The starting design was a 68-residue minibinder with three helices, modeled against a DUF4595 domain-containing protein from Dysgonomonas.

Starting design: MSYAEKLRLVKSAFSELVKAVDEGSISIEDAIKVYFAIEDFIYDNNLEVDFDDTRLYYYLVRKLRQEQ

Target: MKRFILTSLIGILSAGFTLYAQSKQLIQINSVKTKEIVDLKYNNKKQLTYFVEKGVVTFREFTFKYDKITNLLSECIMNQDRGELITNSRYTYNDGYIAEEVASSGKQVKEKKVTDHLQIHIDHKGRLTKTVFEDGKPWEEFVYDENNNLVTYTQHGATNEGSKITIFKFNNDKSAFLNIESIPAWFWAWHVNSMRWCGDFIGKNNPSGFTTEDPRYGTDTIEVTYEYDTDGYPVKQFYNGELVREMIYKN

Predicted starting complex, target first:
């Protein structure tokens, strides 16, 4: 009798916790130092359809479309610098890689439309593992832990003096991107070279620090700390105690 | 110079470098030197830039190899 009642109470608490732990959707990131604001919008399936980064010098807008049957990311339109560069990417999923067809236009690409065919190299979990030079040698390399956090980012083409390596440590707390499940890890990793902070949130957790080994500038270590809301989502990010980002969610 | 003015300067410098390379008004070797001067400025001023990437350096290295 007592054991059955206790088991029922534990079951109720677990069910109640699951209901109250419903996912929150990230809707805004404010980069305090740079005055850049990221706005995010979702459709009724909770798929990300719109992501724009706007600031003093930055404008980068993504519009996402999904395959109606598979729900995989199938198309992305990027608008950079308010029409200076527009790309329309179409994705085909293959064994070991994603084929990307990129149509480029806009003021920067005057008088002709350019179409490129790229391969996004992925592992068995659909994560970007490398980008390559035209001779097949790695340009970038990406290493992940069991929680899909990006733990090592290597740039072989970042300097004439060797490879730049960034090594990340992670905490056990919820990533800011945890509930952006519609956008695959390879998409965020594909953009780490130009939107470096997005690599922080690819996996399940948040970085607690990172060390950069730069052949030109030496070794530097940043400690990363957070403030969290009552549901355990990060709302402030600090580099060496300095506020760098704020996050806003909706239920 | 404010932080925002430094960011505008960096963005303008990269834009002009790409233009100069595309027009052939700078050698690829000199373009690489300018690229690293801009990177030195970013580093020295602790700038967080979301528009600079290693793709420009990779592009310059690729063009230099093609000239050989």
């Amino acid at each position: 009798m007592k054991r059955f009642i206790l088991t029922s109470l534990i079951g109720i608490l677990s069910a109640g916790f699951t209901l109250y732990a419903q996912s929150k959707q990230l809707i805004q990131i404010n980069s305090v130092k740079t005055k850049e604001i990221v706005d995010l919008k979702y459709n009724n399936k909770k798929q990300l359809t719109y992501f724009v980064e706007k600031g003093v010098v930055t404008f980068r807008e993504f519009t996402f479309k999904y395959d109606k049957i598979t729900n995989l990311l199938s198309e992305c339109i990027m608008n950079q610098d308010r029409g200076e560069l527009i790309t329309n990417s179409r994705y085909t999923y293959n064994d070991g890689y994603i084929a990307e067809e990129v149509a480029s236009s806009g003021k920067q690409v005057k008088e002709k439309k350019v179409t490129d065919h790229l391969q996004i190299h992925i592992d068995h979990k659909g994560r970007l593992t490398k980008t390559v030079f035209e001779d097949g040698k790695p340009w970038e390399e990406f290493v992940y832990d069991e929680n899909n956090n990006l733990v090592t980012y290597t740039q072989h083409g970042a300097t004439n003096e060797g490879s730049k390596i960034t090594i990340f440590k992670f905490n056990n707390d919820k990533s800011a991107f945890l509930n952006i499940e519609s956008i695959p890890a390879w998409f965020w990793a594909w953009h780490v070279n130009s939107m470096r902070w997005c690599g922080d949130f690819i996996g399940k957790n948040n970085p607690s620090g990172f060390t950069t080994e730069d052949p030109r500038y030496g070794t530097d270590t940043i400690e990363v700390t957070y403030e969290y809301d009552t549901d355990g989502y990060p709302v402030k990010q600090f580099y060496n105690g300095e506020l760098v980002r704020e996050m806003i969610y909706k239920n | 110079m404010s932080y925002a003015e430094k960011l505008r300067l960096v963005k303008s410098a990269f834009s002009e470098l790409v233009k100069a390379v595309d027009e052939g008004s700078i050698s690829i070797e000199d373009a690489i030197k300018v690229y690293f001067a801009i990177e030195d400025f970013i580093y020295d001023n602790n700038l967080e830039v979301d528009f600079d990437d290693t793709r420009l350096y990779y592009y310059l290295v690729r063009k230099l190899r093609q000239e050989q």

Every structure here was computed, and every outcome is a prediction from a modeled interface, not a measurement. Residues belong to the binder unless marked as the target's.

Helix 1 lay against target V56 and V57. Helix 2 met target R216 and Y217, with D40 engaging both. In the following loop, E48 formed a salt bridge with target R245 and F51 touched target V57. Helix 3 rested Y57 on target G157 to T159, and Y58 on target F133 and W139. This design began as the current lead.

Trial 1, E29P/Y43H, left predicted binding about the same. Position 29 made no lasting target contact in either form, and histidine leaned on target Y217 as tyrosine had, suggesting that a smaller ring could serve there. Neither change was kept.

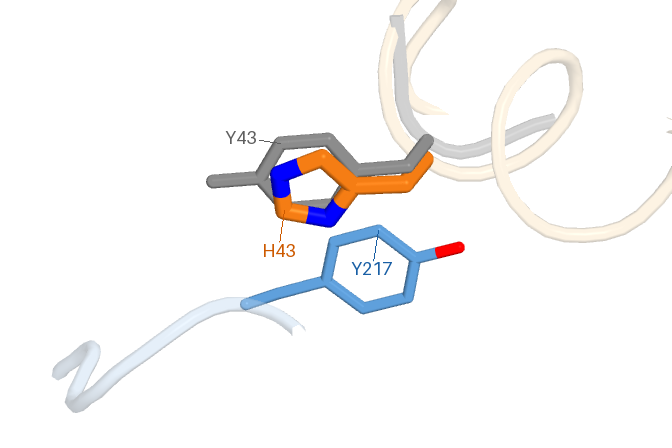
Y43H beside target Y217, with the old side chain gray, the new one orange and target residues blue. In every panel, a dashed line is a polar contact in that particular model; the description keeps to bonds found in a majority of the models.

In trial 2, N46L/D53A/R65F lowered predicted affinity and was set aside. Position 46 lost a faint touch on target K33, position 65 grazed target A158 instead of target D135, and position 53 had no steady partner either way. Such marginal contacts do not explain the loss.

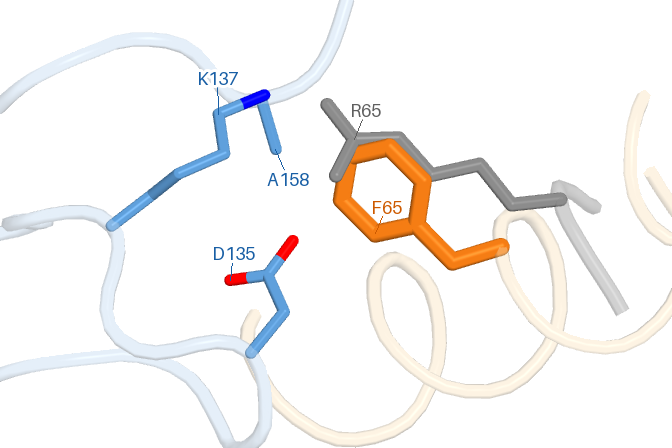
R65F with target D135, K137 and A158.

Trial 3, R8D/E39W/F51Y, was predicted to destabilize the complex severely. The variant could not be placed reliably, so its contacts are unknown. Beforehand, R8 had lain across target V56 and V57, the E39 backbone had hydrogen-bonded to target Y217, and F51 had touched target V57. The starting design stayed.

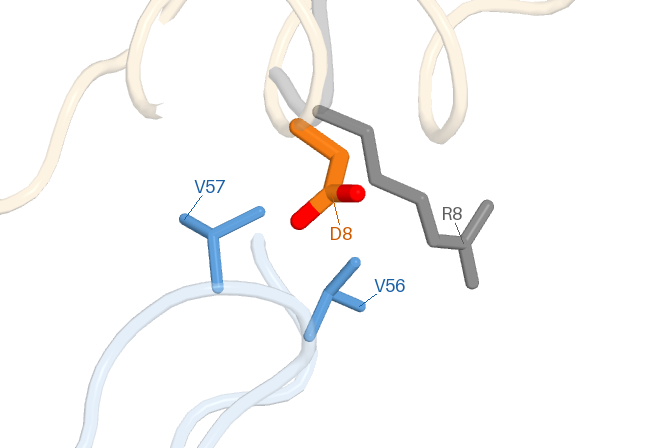
R8D near target V56 and V57, with the variant laid onto the earlier pose.

With F51Y/T54P/R62K in trial 4, predicted binding was stronger. Position 51 traded its contact with target V57 for backbone hydrogen bonds to target R60 and S194. Position 54 moved from target A158 to target N193 and S194, K62 added a salt bridge to target E134, and the unchanged D52 paired with target R60. Proline restricts the backbone and may have settled the loop, though the changes cannot be credited separately. This became the current lead.

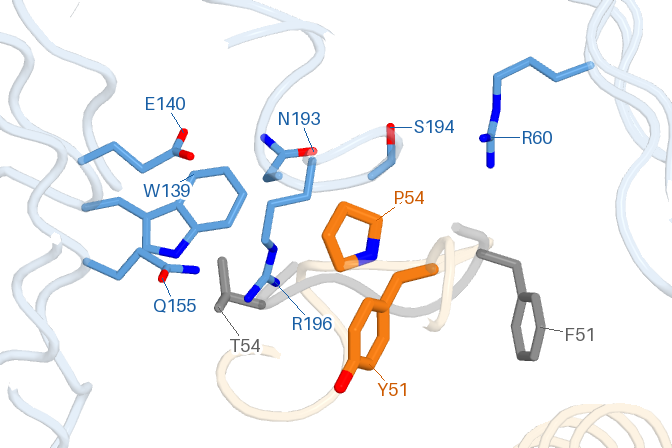
T54P and F51Y near target R60, N193 and S194.

Trial 5, A4D/V61A, was predicted to weaken binding and was dropped. D4 still touched target V56, while A61 reached target F133 as well as A158. Y3 lost contact with target T34. Placing a charge against the target's nonpolar valine may have been the cost.

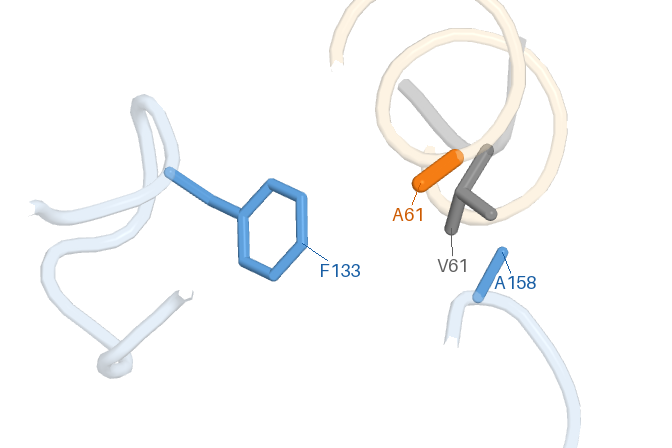
V61A with target F133 and A158, the old binder laid onto the new pose.

For Y43L/E48T/D52I, trial 6, predicted affinity was far lower, and the current lead stood. No dependable pose emerged. The changes removed the ring against target Y217 and the acids paired with target R245 and R60, so lost charge pairing is a plausible cause.

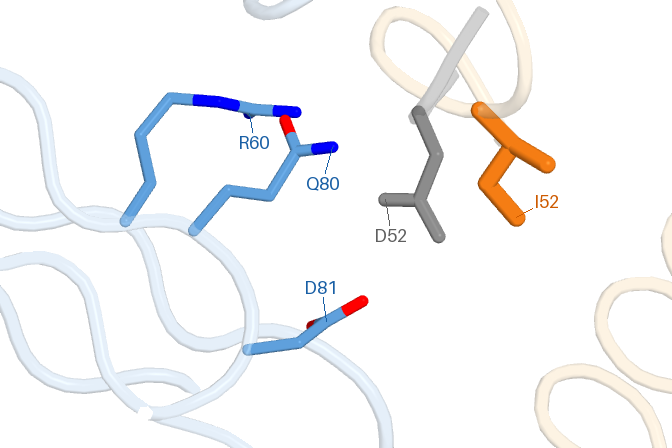
D52I near target R60, Q80 and D81, with the variant laid onto the earlier pose.

Trial 7, R8K/F36I/E48Q, was predicted to be very harmful and was discarded. K8 kept the contacts with target V56 and V57, and I36 the one with target R216. Neutral Q48, however, touched target T34 and lacked the salt bridge to target R245. That is a likely contributor, although Y51 also lost its backbone bond to target S194.

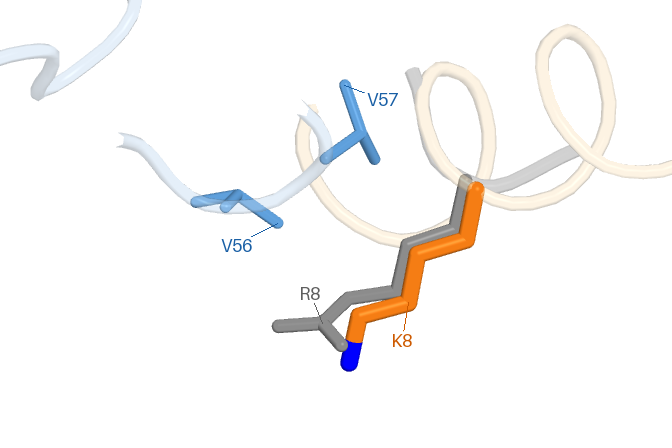
R8K beside target V56 and V57.

E39R/Y51R, in trial 8, made predicted binding much weaker and was not retained. R39 preserved the backbone bond to target Y217 but brought a positive charge near target K164. R51 rested on target S194 without the backbone bonds Y51 had made. Repulsion and a disturbed loop may both have mattered.

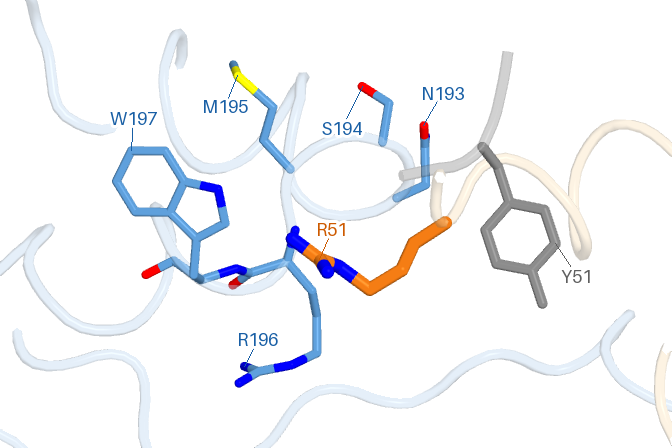
Y51R with target N193 through W197.

Trial 9, A4D/Y43H, was predicted to destabilize the complex, leaving the current lead in place. The two positions still touched target V56 and Y217, respectively, but D52 left target Q80. Y3 again lost target T34, as in trial 5, which casts suspicion on the shared A4D.

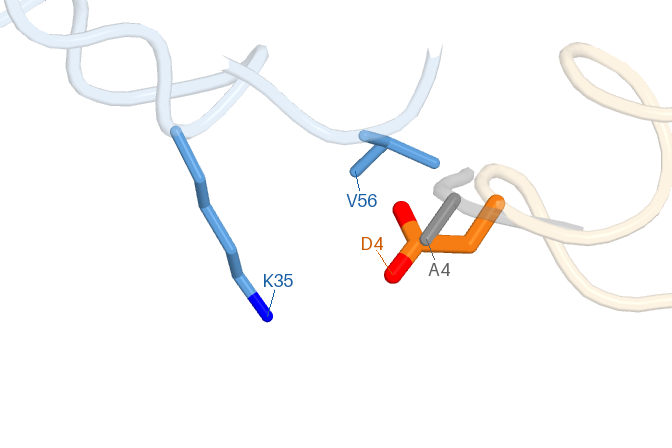
A4D beside target K35 and V56.

In trial 10, F36K/D50P/Y51F gave lower predicted affinity and was rejected. K36 gained a salt bridge to target E161, and P50 removed an acid from beside target E36 and E53. Yet F51 returned to target V57, giving up its backbone bonds, and D52 parted from target R60. The loop's losses apparently outweighed those gains.

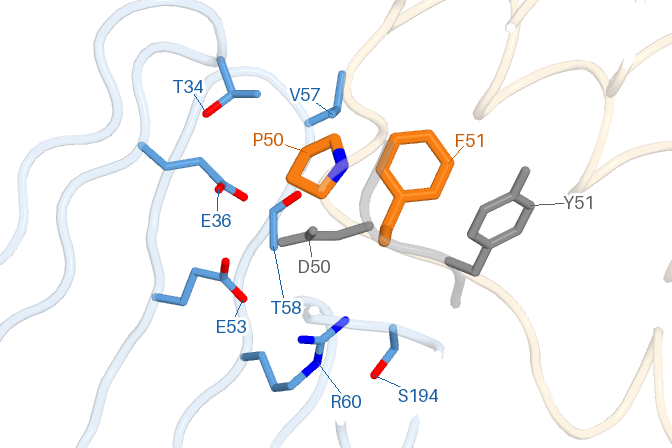
D50P and Y51F near target E36, E53, V57, R60 and S194.

Trial 11, Y43H/D53A, was predicted to be harmful and went no further. H43 stayed on target Y217 and position 53 still had no steady partner, but Y51 lost its bond to target R60 and D52 its contact with target Q80. Together with trial 2, this suggests that D53 may support the loop indirectly.

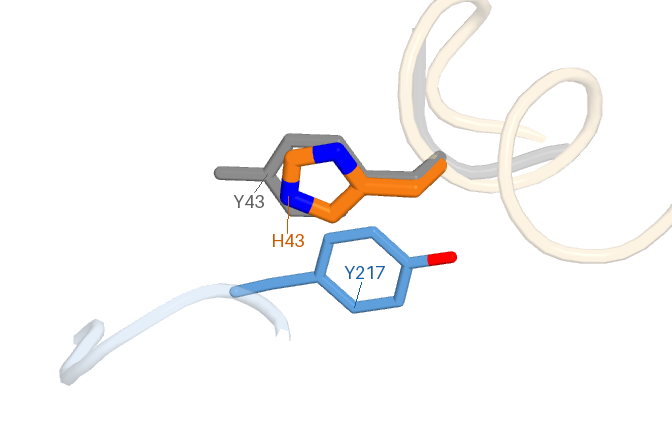
Y43H next to target Y217.

Trial 12, V18G/V61A, was predicted to strengthen binding. Where V61 had touched target A158, the smaller A61 also reached target F133 and W139, and Y57 gained contact with target W139. Alanine may have let helix 3 sit closer. Position 18 had no lasting target contact, but an indirect effect remains possible, since V61A was never tried alone. Both changes joined the current lead.

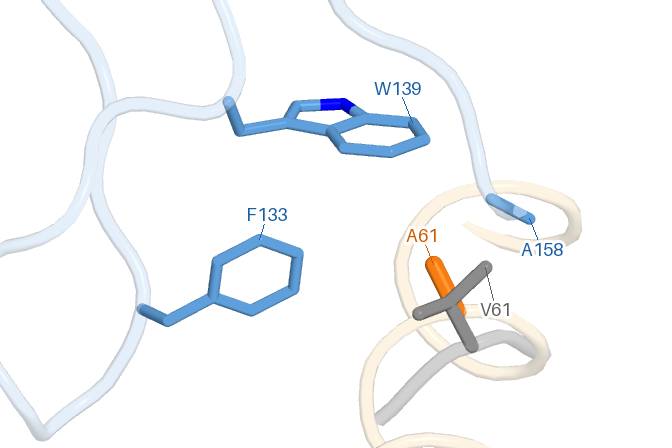
V61A with target F133, W139 and A158, the old binder laid onto the new pose.

After D40A/E48D in trial 13, predicted binding was far weaker, and neither change was kept. D48 held the salt bridge to target R245. A40 retained only a backbone bond to target Y217, losing the side-chain hydrogen bond and packing there, along with the salt bridge to target R216. The contacts point toward D40A as the costlier change.

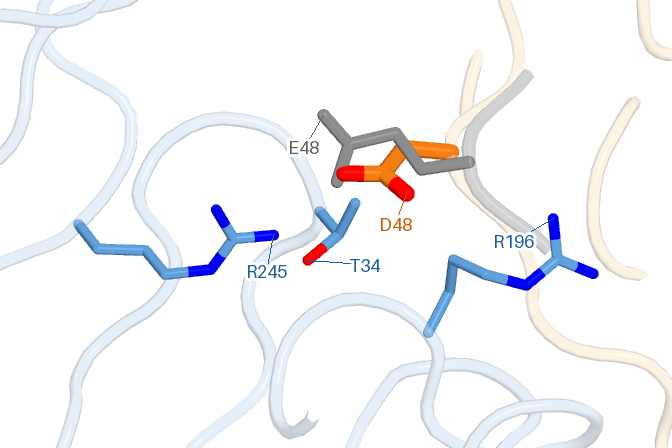
E48D with target T34, R196 and R245.

Trial 14, Y43H/D50P/L64Y, was predicted to weaken binding greatly and was dropped. H43 remained on target Y217 and Y64 met target T159. P50 only skimmed the surface, whereas D50 had packed against target S194 and hydrogen-bonded to the backbone of target R196. Y51 also lost target R60, so proline here may have distorted the loop.

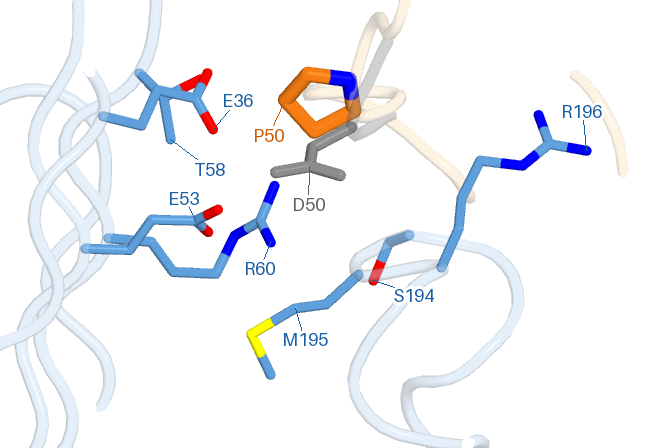
D50P near target E36, E53, R60, S194 and R196.

R8N/Y58T, trial 15, sharply lowered predicted affinity and was set aside. Both shorter side chains covered less surface: N8 kept target V57 but lost target V56, and T58 kept target W139 but lost target F133. Poorer nonpolar packing probably contributed, and D52's salt bridge to target R60 disappeared too.

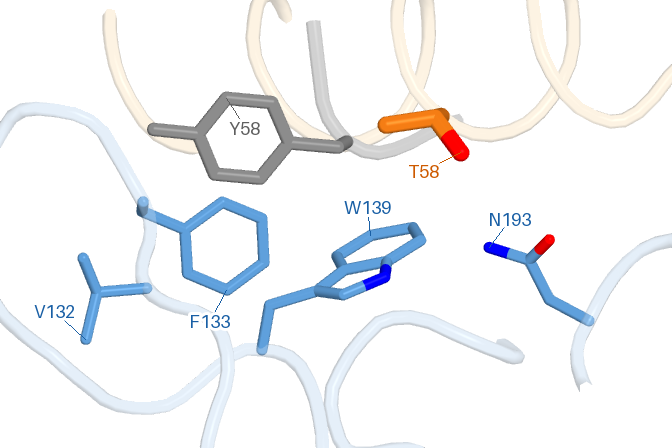
Y58T with target V132, F133, W139 and N193.

Trial 16, E39T/P54Q/Q66N, was predicted to destabilize the complex greatly, so the current lead held. T39 and Q54 added hydrogen bonds to target Y217 and Q155, respectively, while position 66 lost a glancing touch on target E134. F36 lost contact with target T159 and its backbone bond to target R216, and Y51 lost target R60. The new bonds may not have repaid those losses or a more flexible loop.

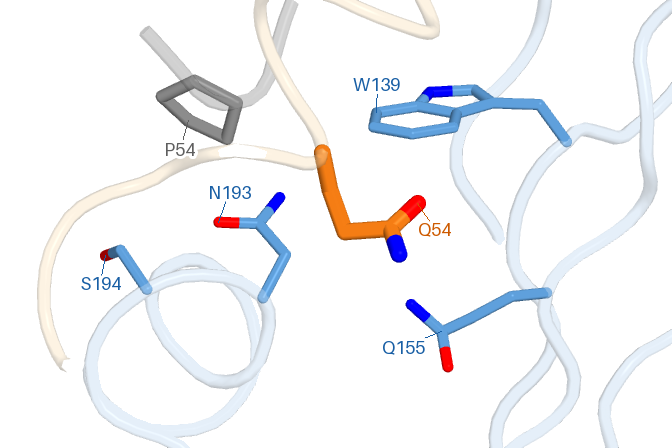
P54Q with target W139, Q155, N193 and S194.

In trial 17, E39N/D40T/R65Q was predicted to be severely harmful and was discarded. Its placement was too uncertain to read contacts from. The changes removed the charges through which D40 had paired with target R216 and R65 with target D135. Losing D40 is a plausible cause, echoing trial 13.

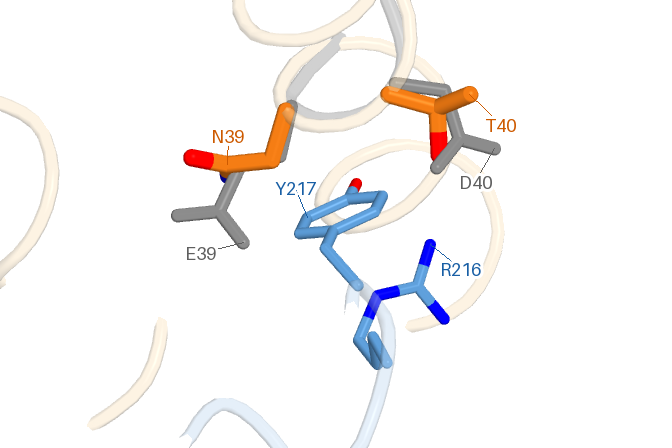
D40T and E39N near target R216 and Y217, with the variant laid onto the earlier pose.

With F36Y/Y51F in trial 18, predicted binding was much weaker, and the pair was not kept. Y36 reproduced F36's contacts with target T159 and R216. F51 again shifted to target V57, abandoning backbone bonds to target R60, N193 and S194, while D52 lost its salt bridge. Tyrosine's hydroxyl thus seems to favor the loop's bonded arrangement, although these backbone contacts do not reveal how.

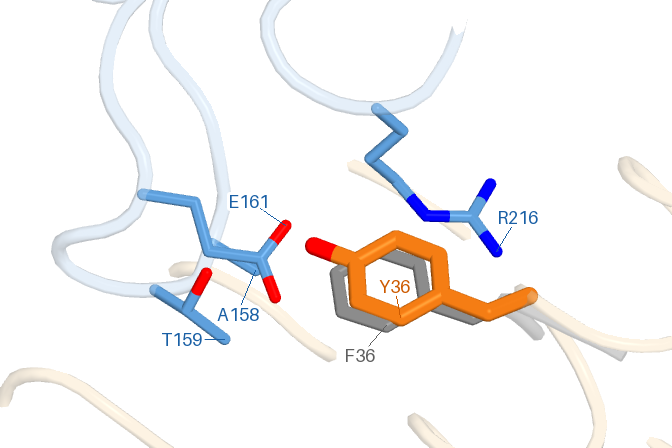
F36Y with target A158, T159, E161 and R216.

The best design overall came from trial 12 and carried V18G/F51Y/T54P/V61A/R62K. Its interface was modeled with confidence, and its predicted binding was far stronger than the starting design's.

Final design: MSYAEKLRLVKSAFSELGKAVDEGSISIEDAIKVYFAIEDFIYDNNLEVDYDDPRLYYYLAKKLRQEQ

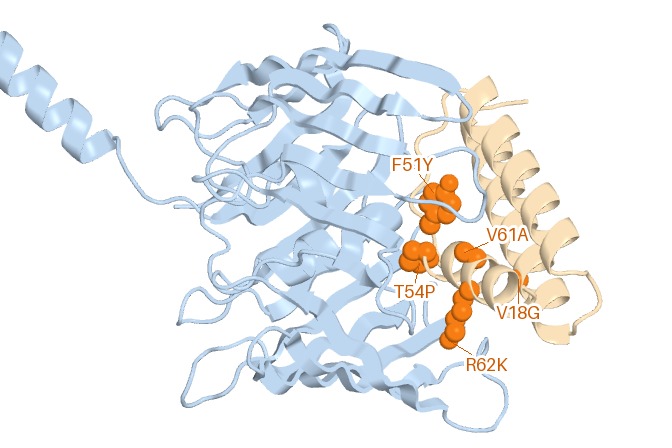
The final complex, with the target pale blue, the binder pale orange and side chains that differ from the start as orange spheres.

Against this target, the predictions favor acids facing its arginines: D40 at target R216, an acid at position 48 for target R245, and D52 at target R60. They favor Y51 and P54 in a loop that hydrogen-bonds to target R60, N193 and S194. The nonpolar patches appear to want a long side chain such as R8 across target V56 and V57, and aromatic Y57 and Y58 with a small A61 around target F133, W139 and A158. Beside these, basic K62 and R65 complement target E134 and D135.

Because changes always came in groups, each preference is an inference. With that caution, the predictions favor avoiding aspartate at position 4, neutral replacements for the paired acids, proline at 50, phenylalanine or arginine at 51, alanine at 53 and a small side chain at 58. They also favor preserving the loop's hydrogen bonds over trading them for new polar contacts elsewhere.